# Fitting a minibinder to a Thalassotalea methyltransferase

The target is malonyl-[acyl-carrier protein] O-methyltransferase from Thalassotalea, and the starting design is a three-helix minibinder of 92 residues.

Target sequence: MLSALTREKIAKTFGQSCQSYDDNARLQRFSGTLLCQYLQQLSQQRKISKANLLDLGCGTGYFTQILNEQGFEQITALDLSEEMISFAKQRDYKQGQLNWVLGDAHALPLLKDSNDIIYSNLVLQWTQPLTLALSEAYRILKPGGYMVFSTLVDGTLTELKQAWAKVDDDKHVIDYLSREEVDAAWKSAGFKSIDTHAEPVELPYKNVSHLARELKHLGASLVKDKKCKGLMGKDKWQKMTLAYQQVLAQNTEKVLLPDHINATYQLYTLCIQKPKI

Starting binder: PSEEERNKLFNELKEMIEVARELIEEYEKAEGLTQEEIEEMDELIDDMLEEIVTMYLFHKRLLTEEQQAELERRIREANRLFLRVKKEKHSQ

Structure prediction before any mutation:
């Protein structure tokens, strides 16, 4: 009796937003919301044309739908995954023209000088080499156009890297570019800086398995080409999980939920502009 | 953000923590729960505290240092209470 009524009260207090289990990328939602808010401010301050936007790496279309509500005449939503595009198409869209494109950021199937704005939320850490993706972004932007994006940089998942280093010498987490390497890439593509912001974000996870599940949605995947199977693989995973706790104890006791683990993300958010001439 | 917007955020987070604390206290007082009901309450309260901390960490830079310290204290107290209650329920 109590647990049934209590469960209804809890659902109401913490809202419907907690029910998007397949969209459980908390960092992507936070970062993408900040980018959307910045884009609105930028549009008001600079009177940017709202004709053509590219949502580069649209995923499930969560932010495609939000951008659609901001009044762009055309949105091109591009992703490398046909499954993601199929999911994104199922959302409700109110106005404007939506174009769905299966494509690679390294070879955008888009005309030069065709877009006013590129929006990209936590996608470009997957795009090696970054310089090629940014050159394509530059090509398809109109002169004076903006690219607003976020990425993860070096220092991301330092706890997981340190935990695995206590277990073996194999590479388990991809290498992130430094901020300096990201900056060199957009400078070499010909952009100028409008605004940049770097901040660490720590997130609680119930356990390492919860962390691993979220990582597949962030482009910060574990290295996959070799598999440890059977008792050897389970033994390494258990040792790494224990090492993770040791890493947390070494850093600080400022963890708000001691029964959880924390993971650090180095969030880098940028607004860059193609010169007008 | 404005001082008004900042104080509204602070009060919303504080209210979320208070609701979680009230529910943990109700859980503590509940008797005759099945093992399945105990596990469901544990998971639900754990999810609530995780959401509170996530929302706090995302927005904490918008809060004053005093507001940050107050929310962190309340979060730690709520989680400490939960962990004690959880241990007691599993000892039955």
């Amino acid at each position: 009796m109590l647990s049934a009524l209590t469960r209804e009260k809890i659902a109401k207090t913490f809202g419907q937003s907690c029910q998007s289990y397949d969209d459980n990328a908390r960092l992507q939602r936070f970062s993408g919301t900040l980018l959307c808010q910045y884009l609105q401010q930028l549009s008001q301050q600079r009177k940017i044309s709202k004709a053509n936007l590219l949502d580069l790496g649209c995923g499930t279309g969560y932010f495609t739908q939000i951008l659609n509500e901001q009044g762009f005449e055309q949105i091109t939503a591009l992703d490398l995954s046909e499954e993601m595009i199929s999911f994104a198409k199922q959302r409700d869209y109110k106005q404007g023209q939506l174009n769905w494109v299966l494509g690679d950021a390294h070879a955008l199937p888009l005309l030069k000088d065709s877009n006013d704005i590129i929006y990209s939320n936590l996608v470009l850490q997957w795009t090696q080499p970054l310089t090629l993706a940014l050159s394509e972004a530059y090509r398809i932007l109109k002169p004076g156009g903006y690219m607003v994006f976020s990425t993860l940089v070096d220092g991301t998942l330092t706890e997981l890297k340190q935990a695995w280093a206590k277990v073996d010498d194999d590479k388990h987490v991809i290498d992130y570019l430094s901020r300096e390497e990201v900056d060199a890439a957009w400078k070499s593509a010909g952009f100028k800086s409008i605004d940049t912001h770097a901040e660490p974000v720590e997130l609680p996870y119930k356990n390492v398995s919860h962390l691993a599940r979220e990582l597949k949605h962030l482009g910060a995947s574990l290295v996959k080409d070799k598999k440890c199977k059977g008792l050897m693989g389970k033994d390494k995973w258990q040792k790494m999980t224990l090492a993770y706790q040791q890493v947390l104890a070494q850093n600080t006791e400022k963890v708000l939920l001691p029964d959880h683990i924390n993971a650090t993300y180095q969030l880098y958010t940028l607004c860059i502009q193609k010169p007008k001439i | 953000p404005s001082e008004e917007e900042r104080n509204k955020l602070f009060n919303e987070l504080k209210e979320m923590i208070e609701v979680a604390r009230e529910l943990i206290e109700e859980y503590e007082k509940a008797e005759g729960l099945t093992q399945e009901e105990i596990e469901e309450m544990d998971e639900l309260i754990d999810d609530m505290l995780e959401e509170i901390v996530t929302m706090y960490l995302f927005h904490k830079r918008l809060l004053t240092e005093e507001q940050q310290a107050e929310l962190e204290r309340r979060i730690r107290e709520a989680n400490r209470l939960f962990l004690r209650v959880k241990k007691e329920k599993h000892s039955q």

The binder's first helix lies against the target's I10, T13 and F14. Its second runs through the middle of the site, setting F58 among the target's R26, L27, F30, V201 and L203. Its third follows the target loop around L256 and D259.

All structures and binding outcomes here come from computation, not experiment. Each step makes one or two swaps in the current lead, the best binder so far.

## Along the target's N-terminal helix

Step 1 pairs L23I with E50K, which likely leaves the binder neither tighter nor looser than the starting design. In helix 1, isoleucine keeps leucine's contact with the target's I10 and adds T6. In helix 2, the charge reversal gives up a salt bridge to the target's R26, and the lysine settles against H210 and H260. Gains and losses may cancel, and neither swap is kept.

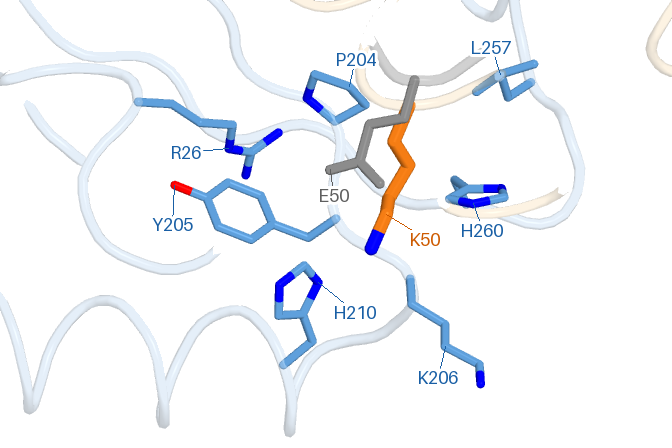
E50K near the target's R26, K206, H210 and H260, with the old side chain gray, the new one orange and target residues blue. Only one of the repeated predictions is pictured each time, with dashes for its possible hydrogen bonds; the description keeps to bonds found in a majority of the models.

Step 2 tries E22D and L44W. By the model's reckoning, this variant binds about as well as the current lead. The aspartate forms a salt bridge with the target's K9, while the bulky tryptophan in helix 2 covers L2 and I10, where leucine only grazed I10. The extra contact brings no clear benefit, so both are dropped.

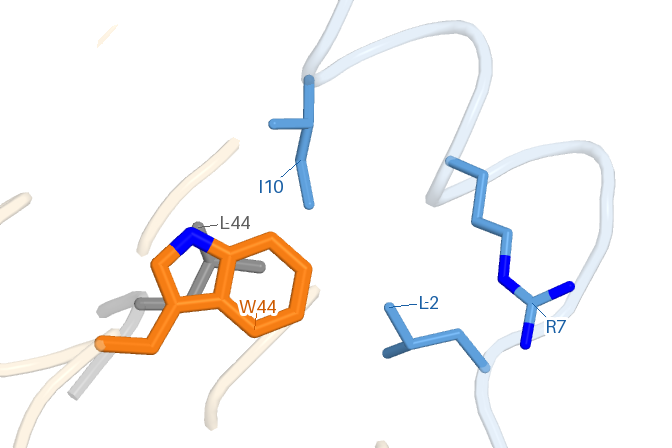
L44W beside the target's L2, R7 and I10.

Step 3 puts E51Q in the binder: likely a better binder than the current lead. This helix 2 glutamate rested against the target's F14, whereas glutamine hydrogen-bonds to S17. A neutral amide is plausibly easier to bury beside an aromatic ring than a charged carboxylate. The binder's L33 and M41 also pick up the target's M1. E51Q joins the lead.

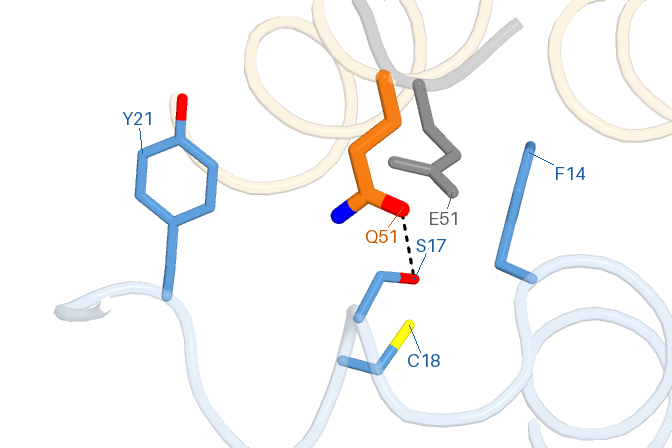
E51Q among the target's F14, S17, C18 and Y21.

## The central patch and its flanks

Step 4 combines L33G and F58Y, and the binder's predicted hold on the target is far weaker. Glycine in the binder's loop nearly loses the target's M1. Tyrosine keeps F30 and hydrogen-bonds to the target's R26 backbone, but lets go of L27, V201 and L203. A hydroxyl may suit this greasy patch poorly, though the flexible glycine could share the blame. The lead stands.

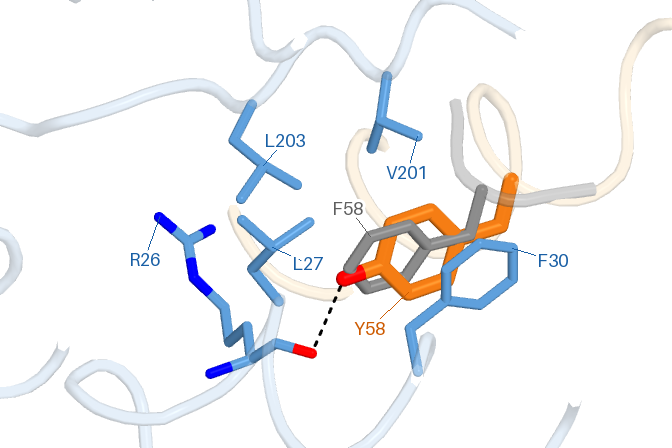
F58Y with the target's R26, L27, F30, V201 and L203.

Step 5 is E72D, after which the binder is expected to bind about as tightly as the current lead. Both acids lean from helix 3 onto the target's L256, so the extra length seems unimportant. The glutamate stays.

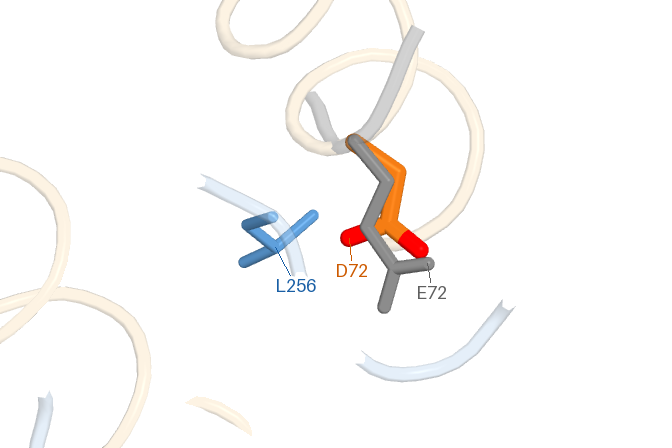
E72D next to the target's L256.

Here's my read on step 6, E26L: probably no real difference in predicted affinity. The helix 1 glutamate hydrogen-bonds to the target's T6, which leucine merely brushes. That bond appears dispensable, but the swap offers nothing and is set aside.

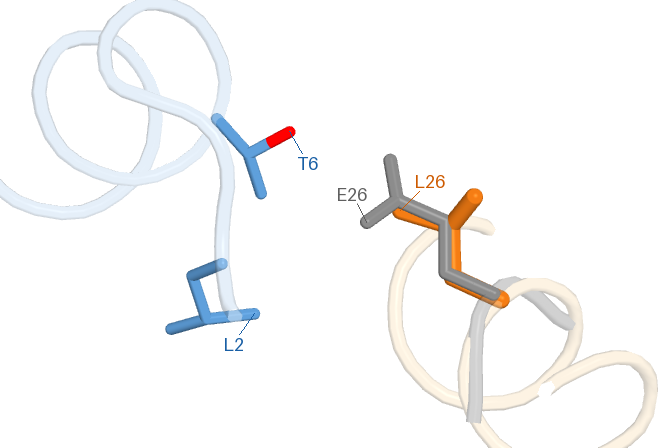
E26L near the target's L2 and T6.

## Toward the target's D259 loop

Step 7, L23F with L83P, likely makes the binder looser than the current lead. Phenylalanine retains the target's L2 and I10 and adds T6. Proline loses leucine's contact with the target's D259, and the binder's D46 loses its links to K206 and H260. Proline tends to disrupt helices, making it the natural suspect, but this pair cannot settle that. Neither is kept.

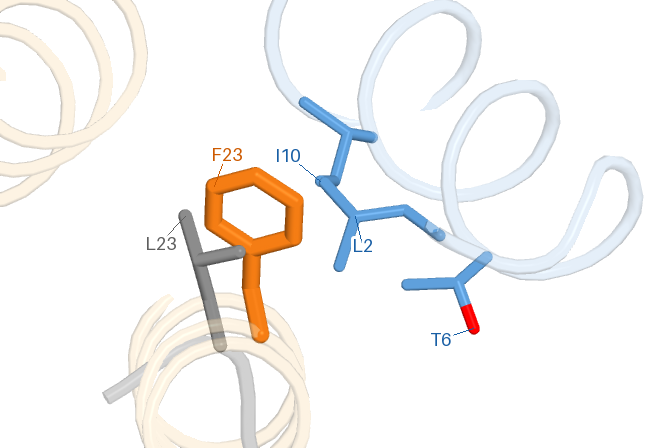
L23F against the target's L2, T6 and I10.

Step 8 brings L23M and N79Y, a variant the model reckons as good a binder as the current lead. Methionine touches the target's L2 and I10 just as leucine does. In helix 3, tyrosine preserves asparagine's contact with L257 and hydrogen bond to D259, and also reaches P258. Lost polar contacts from the binder's D46 and R76 may offset that gain. The lead is unchanged.

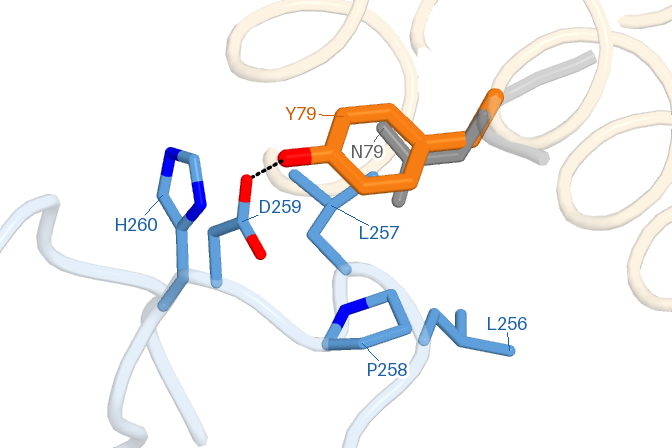
N79Y along the target's L256, L257, P258, D259 and H260.

## The rim of the site

Step 9 puts R61N and E72Y in the binder: likely a poorer binder than the current lead. Arginine in helix 2 forms a salt bridge with the target's E199, which the short, neutral asparagine hardly reaches. Tyrosine rests on L256 as glutamate did. The missing charge pair is a plausible cause, although contacts with the target's M1 and L27 also vanish. Both swaps are discarded.

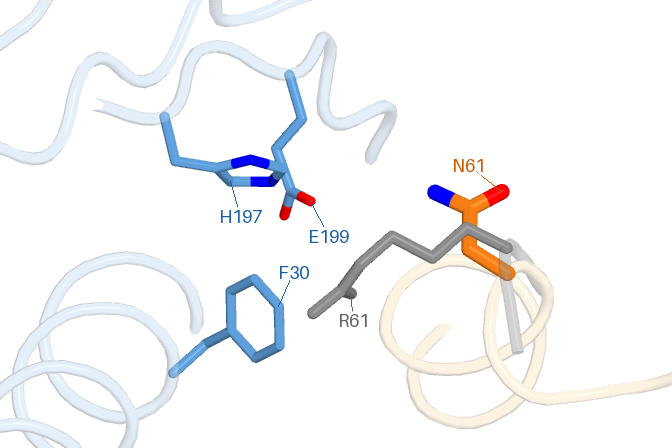
R61N near the target's F30, H197 and E199.

In step 10, the E15Y and L23T variant, the computed hold is essentially unchanged. Tyrosine in helix 1 makes fuller contact with the target's T13 than glutamate did, while the binder's V19 loses it. Even the small threonine still meets L2 and I10, suggesting that position 23 is forgiving. Neither carries forward.

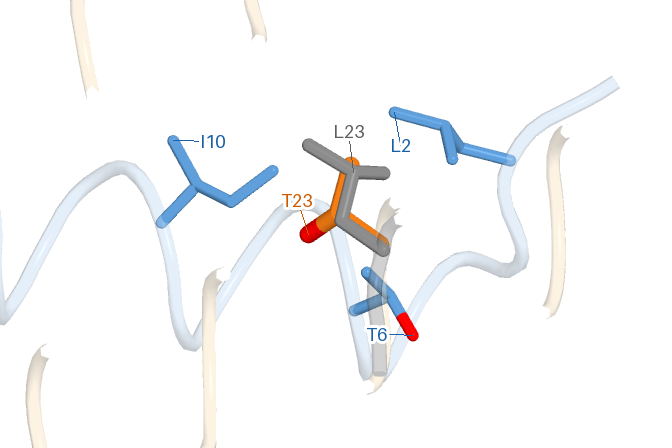
L23T beside the target's L2, T6 and I10.

## Helix 2 and its neighbors

Step 11 pairs F58Y with E72A, and the binder is predicted to bind less tightly. Tyrosine again hydrogen-bonds to the target's R26 backbone, this time keeping F30, V201 and L203 but still losing L27. Alanine scarcely reaches L256, and the binder's R76 loses its bonds to the target's backbone. Either swap could contribute, and the lead stays.

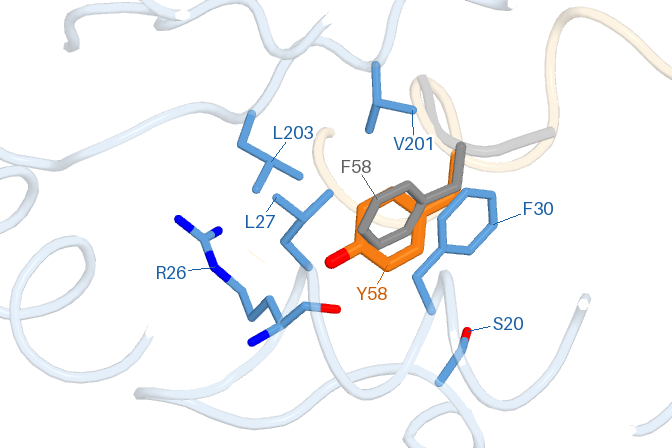
F58Y among the target's R26, L27, F30, V201 and L203.

My read on step 12, F58Y with H59Y: probably a loss in predicted affinity. Y58 withdraws from the patch that phenylalanine filled, only skimming the target's F30 and L34. Y59 loses histidine's faint touch on F30. Both are dropped. F58Y has now fared badly with three different partners, which points to the tyrosine, though it is never tested alone.

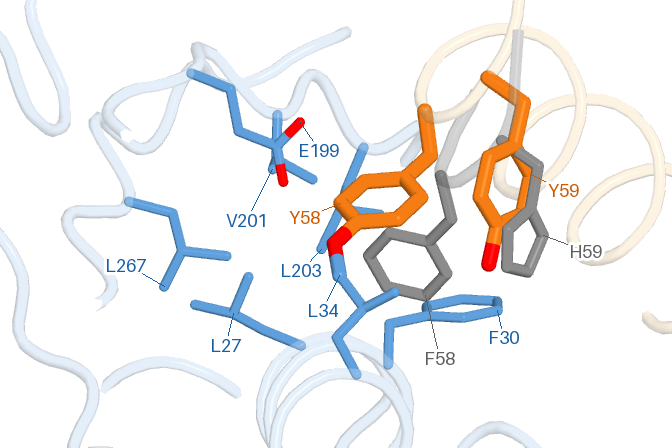
F58Y and H59Y near the target's L27, F30, L34, V201 and L203.

Step 13, V53A with F58L, likely makes the binder tighter than the current lead. Alanine keeps the target's L257 but releases P204 and L256, which the binder's L57 takes up. Leucine holds F30 and L203 while giving up R26, L27 and V201. Smaller nonpolar side chains may let helix 2 seat more comfortably, though the credit cannot be divided. Both enter the lead.

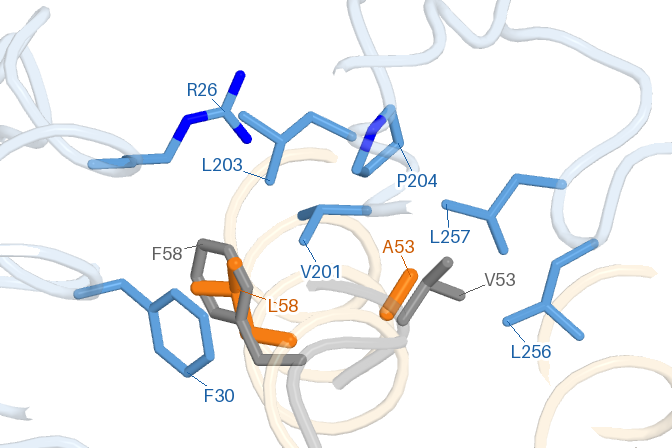
V53A and F58L with the target's F30, L203, P204, L256 and L257.

Step 14 makes E39D and D46T in helix 2, and by the model's reckoning the result is a stronger binder than the current lead. Position 39 has no lasting target contact either way. D46 formed a salt bridge with the target's K206 but sat near the similarly charged D259; threonine only brushes K206 and H260. Relieving that repulsion may help, although it also disappears in step 8 without a net gain, so the contacts leave the cause open. Both swaps are kept.

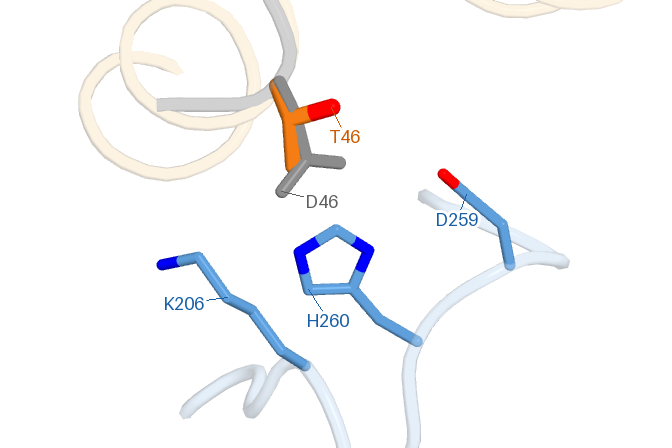
D46T near the target's K206, D259 and H260.

## What the target wants

The best design carries E39D, D46T, E51Q, V53A and F58L. It is predicted to bind far better than the start, with a confidently modelled interface.

Final binder: PSEEERNKLFNELKEMIEVARELIEEYEKAEGLTQEEIDEMDELITDMLEQIATMYLLHKRLLTEEQQAELERRIREANRLFLRVKKEKHSQ

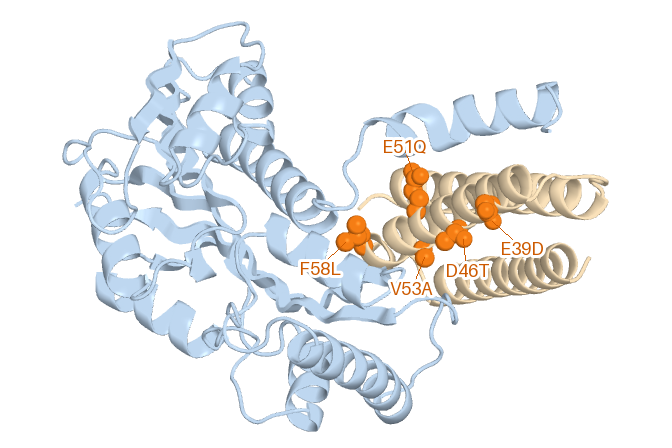
The final complex, with the target pale blue, the binder pale orange and side chains that differ from the start as orange spheres.

The predictions favor a largely nonpolar interface. The binder's M16, V19, M48 and I52 cover the target's I10, T13 and F14, while A53, Y56, L57 and I75 gather around L256 and L257. Binder position 58 suits a hydrophobic side chain facing F30 and L203, with leucine beside a small A53 doing best. Position 51 prefers neutral glutamine to glutamate, the only gain traced to a single swap.

Around this core, the favored design pairs its D47 and E50 with the target's K206, and E50 also with R26. It keeps a long arginine at 61 toward the target's E199 and a neutral threonine at 46. Binder position 23 tolerates several side chains, and 72 accepts either acid.

The predictions argue most consistently against tyrosine at 58. Glycine at 33, asparagine at 61 and proline at 83 also deserve caution, though each appears only alongside another swap.